Editing a minibinder against an anti-sigma factor antagonist

The target is an anti-sigma factor antagonist from Leptospiraceae, or possibly one domain of it.

Target sequence: MKIKVTTKNDVHIIKIEGPIKAGNEFELGQKIEEYISKGDVPKFIIDLKKVPFINSAGLGMFLNIYKHIDGLKGRMVFTNLNSDIENLMEITKLASIFEIYKTLEEALESFEY

Starting binder sequence: MSKKPSKKLTPKQREAKRRADREFEKMLRLIKKVNEDDSPEAIREFVAAVDIYLELLRQVKRN

A model of the two together, with the target as the first chain:
């Protein structure tokens, strides 16, 4: 798994390359937590463009992070989901919790309003 | 979660579907609990229910 972070207008863009599954989801969660503790109101875009699949361990990790960010009045949004991940979010009802945008540009625009 | 099937399910498929429906209802209750509470137990229970639900869905489709 490769994790690239860029920051634009106080929004941390987390670009993930590879599957999110048991064994690597913890490393990803720790990376995101590192940016939360940098003292800003946490604002994240999780870019899944190069993520082929996520399993339940990955979903649990994102739920834990979501609750932490929400408790700090921050926002975490997802973008560039493939059709398998979109379906997973819908059948697990996580689409009712997570903010999901089709493109990175739309996700960035959501932080401007 | 369930479509109205136009074809008959086998006994094994009907059983798997009934179990999947129960797990789905459990998932719905746990999602509400995750939204209402800061309970790490609710997240762990939700993840376990998702695993069971997804496996049961595979059984309905395969069998």
């Amino acid at each position: 798994m490769k994790i690239k972070v860029t920051t634009k207008n106080d929004v941390h863009i987390i670009k993930i390359e590879g599957p999110i599954k048991a064994g690597n989801e913890f490393e990803l969660g720790q990376k995101i937590e590192e940016y939360i503790s940098k003292g800003d109101v946490p604002k994240f875009i999780i870019d899944l463009k190069k993520v082929p699949f996520i399993n339940s361990a990955g979903l649990g990790m994102f739920l834990n992070i979501y609750k932490h960010i929400d408790g700090l009045k921050g926002r975490m949004v997802f973008t560039n989901l493939n059709s398998d991940i979109e379906n997973l979010m819908e059948i697990t009802k996580l689409a009712s919790i997570f903010e999901i945008y089709k493109t990175l540009e739309e996700a960035l625009e959501s932080f401007e309003y | 979660m369930s479509k109205k099937p136009s074809k008959k399910l086998t006994p094994k498929q009907r059983e798997a579907k009934r179990r999947a429906d129960r797990e789905f209802e459990k998932m719905l209750r746990l999602i509400k609990k995750v939204n209402e509470d800061d309970s790490p137990e609710a997240i762990r229970e939700f993840v376990a229910a998702v695993d069971i639900y997804l496996e049961l869905l595979r059984q309905v489709k395969r069998n």

Every structure and binding effect described here is predicted by computation rather than measured.

Round 1. V50W ranks far worse than the parent, meaning the best design so far, which here is the starting binder. Val50, in the binder's second helix, rests against the target's Thr92. With tryptophan there, the binder has no reliable modelled placement on the target. A likely explanation is that the large, rigid indole cannot fit where a compact valine does. Val50 stays.

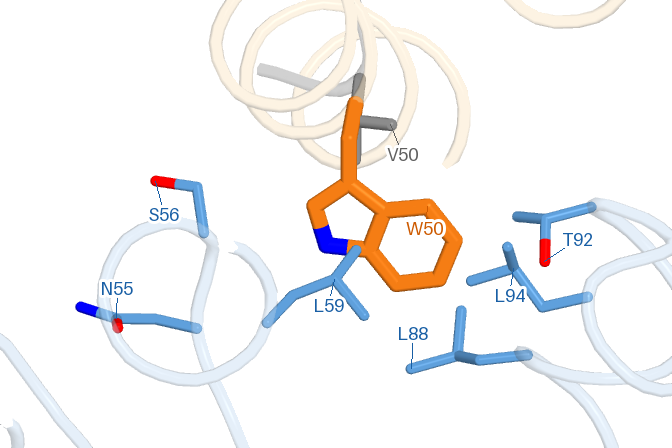
V50W near the target's Ser56, Leu59, Leu88, Thr92 and Leu94, with the old side chain in gray, the new one in orange and target residues in blue. In every panel, a dashed line is a polar contact in that particular model; some don't hold up in repeat predictions, and the text doesn't count them.

Round 2. Y53R is disfavored by the calculation and is dropped. The binder's Tyr53, also in the second helix, only grazes the target's Ile91, yet the arginine variant cannot be placed with confidence. So light a contact explains little, though exchanging an aromatic ring for a positive charge beside a hydrophobic residue may be costly.

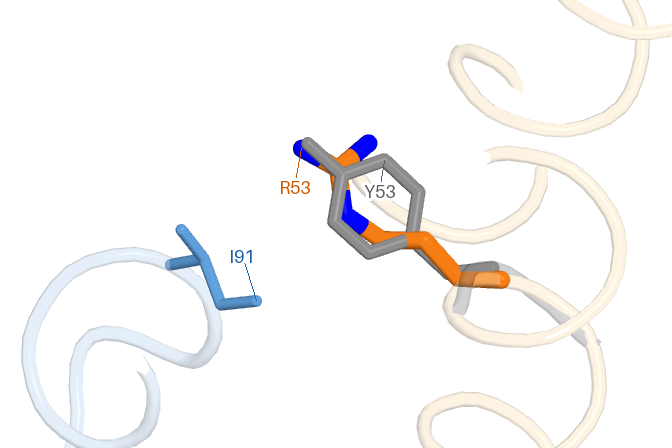
Y53R beside the target's Ile91.

Round 3. I31V/N35L/F46L gives a poorer predicted binder. In the parent's first helix, Ile31 lies against the target's Ile97, and Asn35 brushes target residues Lys67 and Ile97. Phe46, in the second helix, covers the target's Leu63 and Leu94. The variant's binding geometry is uncertain. Shrinking two hydrophobic side chains could leave the interface underfilled, but their effects cannot be separated from the loss of the polar asparagine. None of the edits is kept.

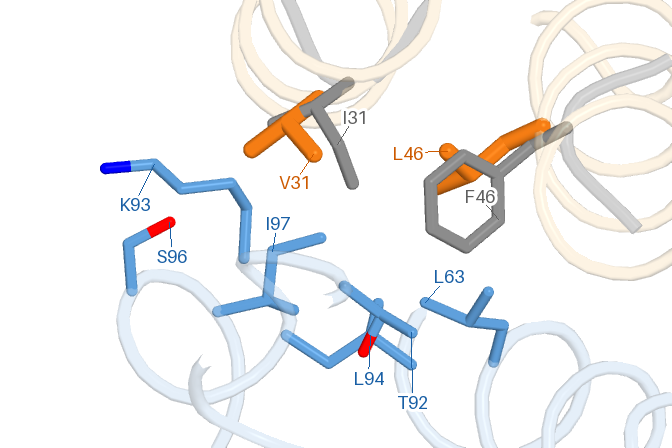
I31V and F46L with the target's Leu63, Leu94, Ile97 and neighboring residues.

Round 4. M27E is predicted to diminish binding. Met27, in the binder's first helix, leans on the target's Thr92, and no dependable model of the complex emerges with glutamate in its place. Methionine offers a flexible nonpolar surface, whereas a carboxylate in the same spot might shed water without finding a compensating partner. The parent keeps its methionine.

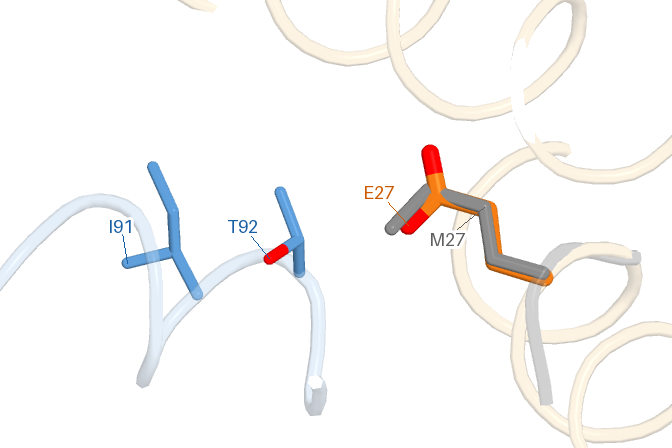
M27E near the target's Ile91 and Thr92, with the variant superposed on the parent's pose.

Round 5. F46Y/E55D/Q59R ranks about level with the parent. The binder's Tyr46 preserves the phenylalanine's contacts with target residues Leu63 and Leu94, and its hydroxyl adds a hydrogen bond to the backbone of the target's Thr92. The binder's Val34 also comes to rest against Leu63. Positions 55 and 59, in the second helix, make no lasting contact with the target before or after. The added interactions bring no net gain in this combination, so the parent stands.

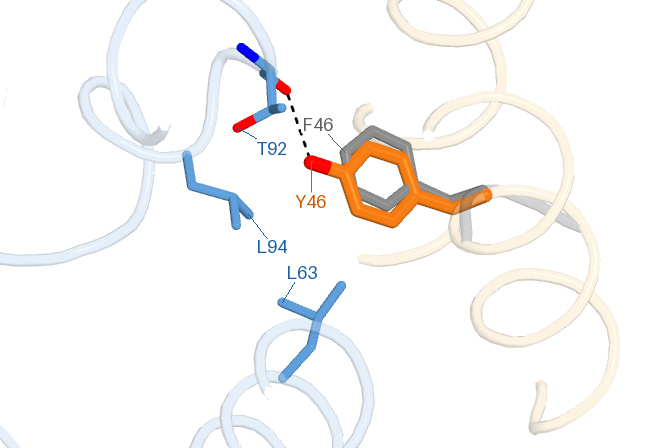
F46Y among the target's Leu63, Thr92 and Leu94.

Round 6. M27F/F46L/D51Q is expected to be a much weaker binder and is discarded. The parent uses Met27 against the target's Thr92, Phe46 against its Leu63 and Leu94, and Asp51, in the second helix, to hydrogen bond with its Ser56. The variant has no trustworthy placement. A stiffer side chain at 27, a smaller one at 46 and a longer, uncharged one at 51 could each contribute.

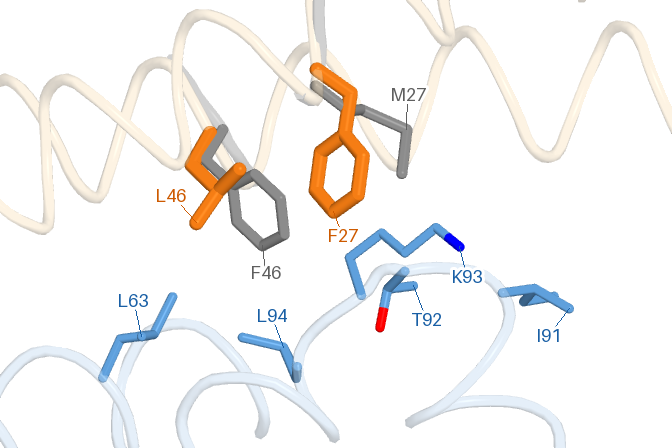
F46L and M27F near the target's Leu63, Ile91, Thr92 and Leu94, with the variant overlaid on the parent's pose.

Round 7. With L57Y, the design ranks worse. Leu57, late in the binder's second helix, is only marginally in contact with the target's Ile91, and the tyrosine variant yields no convincing complex. The larger ring may crowd the edge of the interface or disturb the binder's own packing, but the contacts do not settle the matter. Leucine is retained.

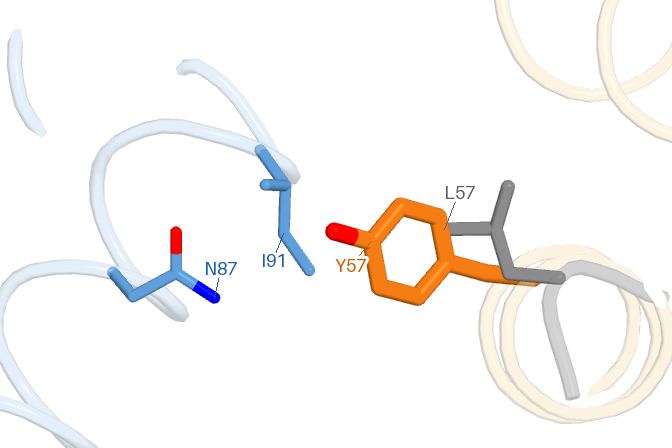
L57Y near the target's Asn87 and Ile91.

Round 8. The calculation disfavors Q59R, and the parent is unchanged. The binder's Gln59 has no persistent partner on the target, yet arginine there leaves the binding arrangement in doubt. Interface contacts do not account for this. The same edit belongs to the neutral combination of round 5, so its companions there may have offset a cost.

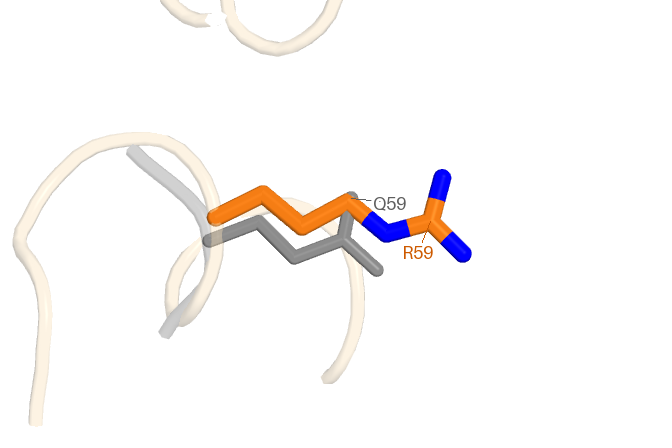
Q59R superposed on the parent's pose, with no target residue near enough to be drawn.

Round 9. F46M makes a poorer predicted binder and is set aside. The binder's Phe46 spans the target's Leu63 and Leu94, while the methionine variant cannot be positioned reliably. Because this edit comes alone, it suggests that hydrophobicity is not enough at position 46. A broad, rigid ring probably fills the space by these leucines better than a slender, flexible chain.

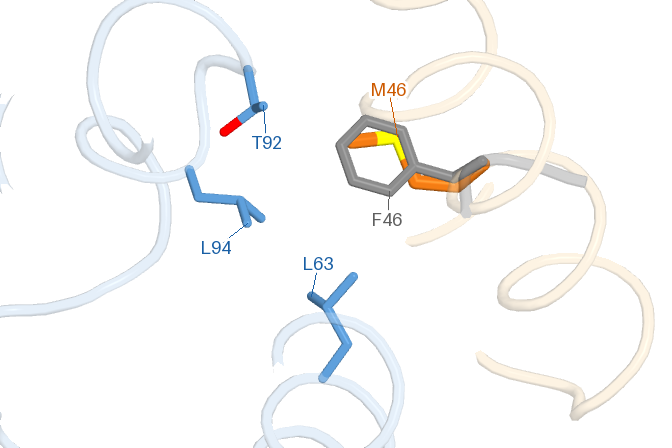
F46M with the target's Leu63, Thr92 and Leu94, the variant overlaid on the parent's pose.

Round 10. I31M/L54F is predicted to diminish binding. In the parent, Ile31 meets the target's Ile97, and Leu54, in the second helix, nestles against its Leu88 and Ile91. How the variant would sit is unclear. Both replacements are hydrophobic, so a mismatch of shape is a plausible cause, although either position could be responsible. Neither edit goes forward.

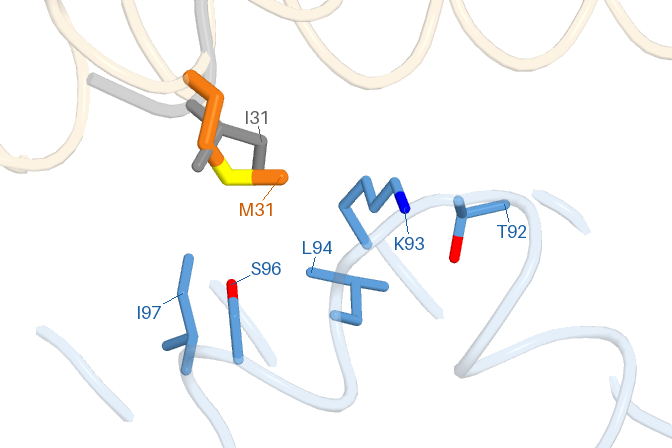
I31M near the target's Lys93, Leu94 and Ile97, with the variant superposed on the parent's pose.

Round 11. V34T/F46A ranks worse and is not adopted. Val34, near the end of the binder's first helix, lies against the target's Lys67 and shares a backbone hydrogen bond with it. Threonine is similar in shape but more polar, while alanine at binder position 46 removes the ring that covers the target's Leu63 and Leu94. No secure placement is found. Losing the ring would fit with round 9, but the threonine may also matter.

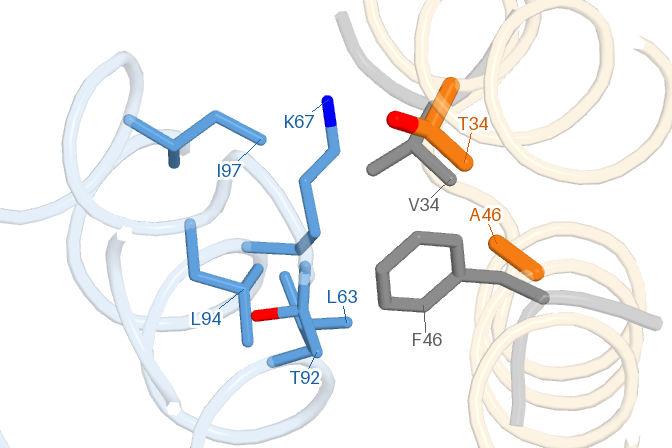
F46A and V34T near the target's Leu63, Lys67 and Leu94, with the variant overlaid on the parent's pose.

Round 12. I31L/F46Y is predicted to boost binding and becomes the parent. Where the binder's Ile31 reaches only the target's Ile97, Leu31 reaches its Lys93 and Leu94 as well. Leucine branches farther from the backbone, which may let it spread across this patch. The binder's Tyr46 again keeps the ring contacts with the target's Leu63 and Leu94 and hydrogen bonds to the Thr92 backbone. The binder's Asn35 also gains a backbone hydrogen bond with the target's Lys67. Neither edit is tested alone, so the credit belongs to the pair.

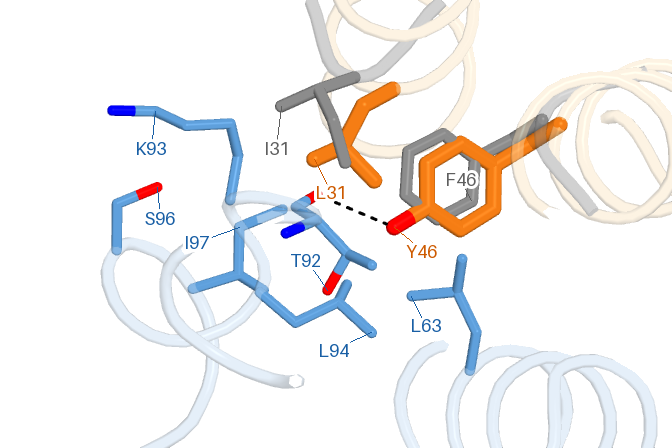
I31L and F46Y with the target's Leu63, Thr92, Lys93, Leu94 and Ile97.

Round 13. V34A is strongly disfavored by the calculation. In the new parent, Val34 touches the target's Leu63 as well as Lys67, with which it retains the backbone hydrogen bond. The alanine variant gives no credible bound arrangement. Since alanine can still make backbone hydrogen bonds, the likely loss is the nonpolar packing supplied by valine's methyl groups. Val34 remains.

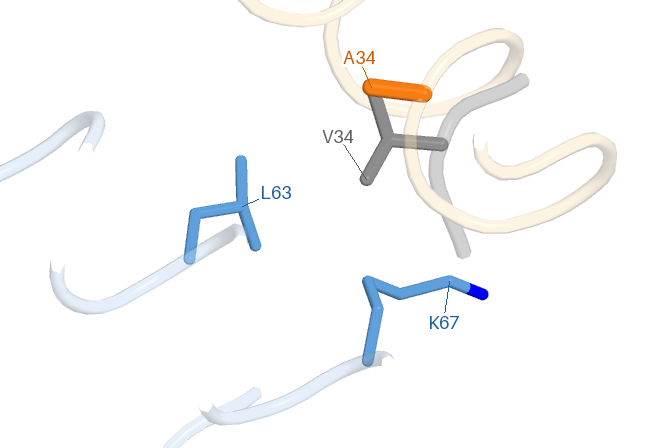
V34A beside the target's Leu63 and Lys67.

Round 14. N35D/Y46F/Q59M is expected to be a weaker binder and is not carried forward. The binder adopts a different pose, in which Asp35 lies against the target's Ser56 instead of making Asn35's backbone hydrogen bond with the target's Lys67. Phe46 contacts target residues Thr92 and Leu94 but lacks the tyrosine's hydrogen bond and its contact with Leu63. Binder position 59 remains unengaged. Losing these polar links may loosen the original arrangement, though no single edit can be blamed.

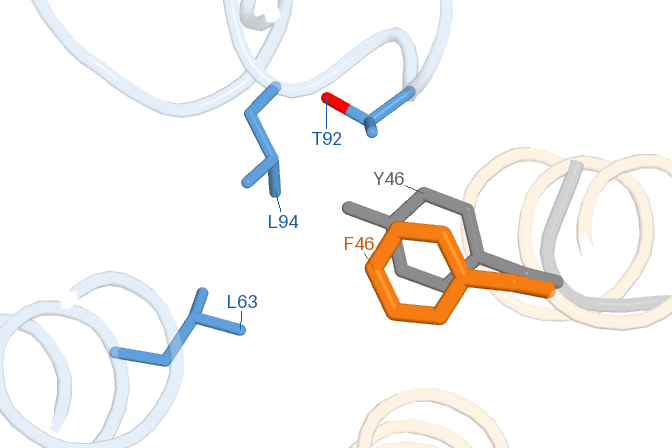
Y46F with the target's Leu63, Thr92 and Leu94, the parent binder superposed on the new pose.

Round 15. L28E/D37W/V47L ranks worse, so the parent is kept. In the binder's first helix, Glu28 lies against the target's Lys93 as Leu28 does, with no salt bridge appearing despite the opposite charges. In the loop between the helices, Trp37 only skims the target's Lys67, much like Asp37. In the second helix, Leu47 exchanges valine's contact with the target's Ser56 for contacts with its Leu59 and Gly60. Meanwhile the binder's Val34 loses its packing against the target's Lys67, and the binder's Ile43 pulls away from Gly60. The larger leucine may wedge the surfaces apart, but its effect is not isolated.

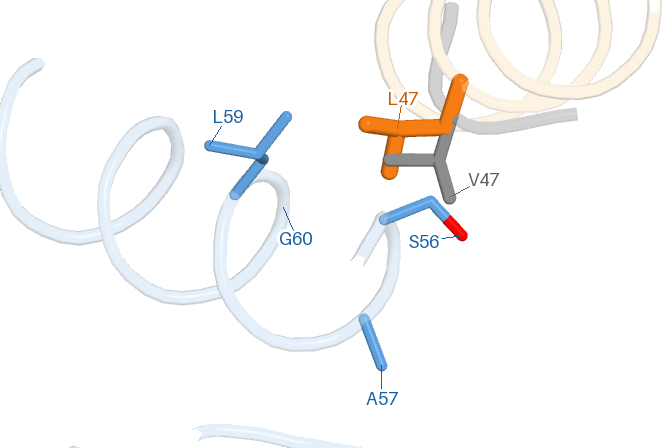
V47L near the target's Ser56, Ala57, Leu59 and Gly60.

Round 16. N35Q gives a better predicted binder, which takes over as the parent. At the end of the binder's first helix, Gln35 keeps the asparagine's backbone hydrogen bond with the target's Lys67 and now also rests against the target's Ile97. Glutamine carries the same amide on a chain one methylene longer, and that added reach probably explains the gain.

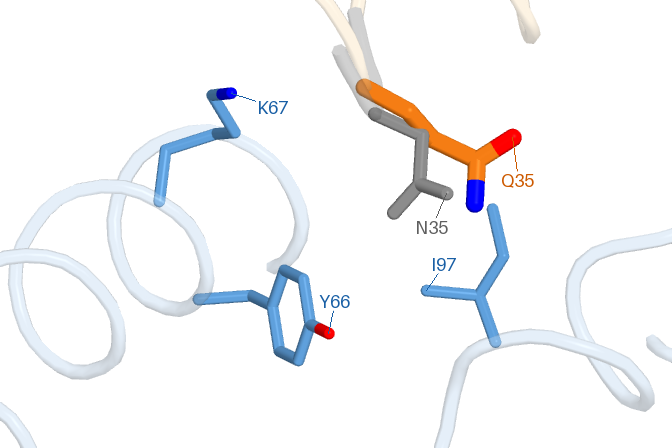
N35Q with the target's Tyr66, Lys67 and Ile97.

Round 17. R22K/E25V/D37E is favored by the calculation, and all three edits pass into the parent. Positions 22 and 25, in the binder's first helix, have no sustained contact with the target in either design. The binder's Asp37 makes a backbone hydrogen bond with the target's Lys67 in the round 16 design, and Glu37 preserves both that bond and the negative charge. The contacts therefore leave the improvement unexplained.

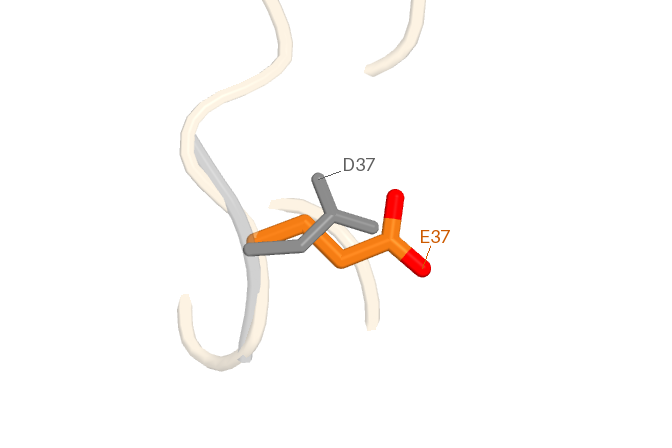
D37E, with no target residue near enough to be drawn.

Round 18. S6D/E23A leaves predicted binding essentially unchanged. Position 6 lies in the binder's N-terminal loop and position 23 in its first helix, and neither engages the target consistently before or after the edits. Adding a negative charge at one such site and removing one at the other appears to matter little. The parent is retained.

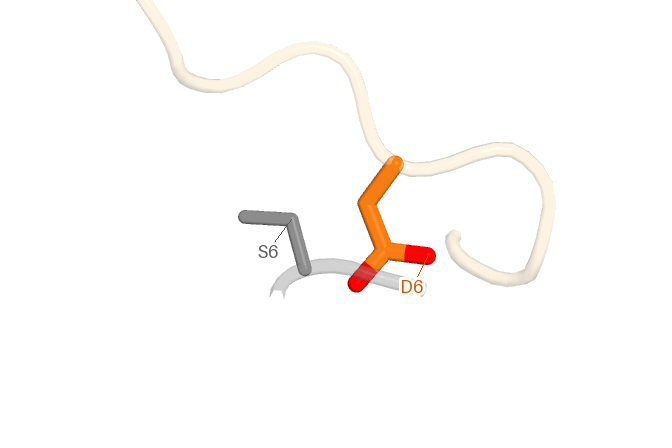
S6D with the parent binder superposed on the new pose and no target residue near enough to be drawn.

The best design overall is the one from round 17, carrying R22K/E25V/I31L/N35Q/D37E/F46Y. It ranks far better than the starting binder, and its interface is predicted with confidence.

Final binder sequence: MSKKPSKKLTPKQREAKRRADKEFVKMLRLLKKVQEEDSPEAIREYVAAVDIYLELLRQVKRN

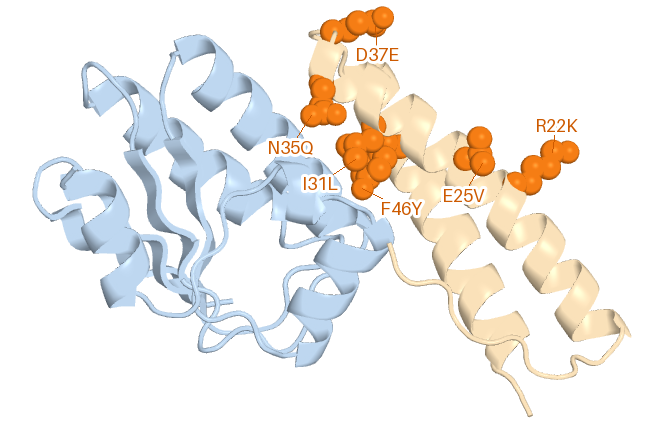
The final complex, with the target in pale blue, the binder in pale orange and the side chains that differ from the start as orange spheres.

For this target, the predictions favor two helices presenting closely fitted nonpolar side chains, supported by hydrogen bonds. Binder position 46 suits an aromatic ring against the target's Leu63 and Leu94, and tyrosine, favored together with Leu31, also bonds to the target's Thr92 backbone. Leu31 covers target residues Lys93, Leu94 and Ile97. The target's Lys67 is held by backbone hydrogen bonds with the binder's Val34, Gln35 and Glu37, with valine adding nonpolar bulk and glutamine reaching Ile97.

The rest of the modelled interface is inherited from the start. The binder's Met27 and compact Val50 meet the target's Thr92, Phe24 and Leu28 flank its Lys93, and Leu54 lies against its Leu88 and Ile91. The binder's Ile43 covers the target's Gly60, Leu63 and Asn64, while Val47 and the hydrogen-bonding Asp51 engage its Ser56. Of these binder positions, only 27 and 50 are tested singly.

The calculations argue most strongly against tryptophan at binder position 50 and alanine at 34. They also disfavor glutamate at 27 and every nonaromatic replacement tried at 46, although only methionine is tested alone there. Arginine at 53, tyrosine at 57 and, on its own, arginine at 59 rank worse too, so a position with little or no target contact cannot be assumed free to change.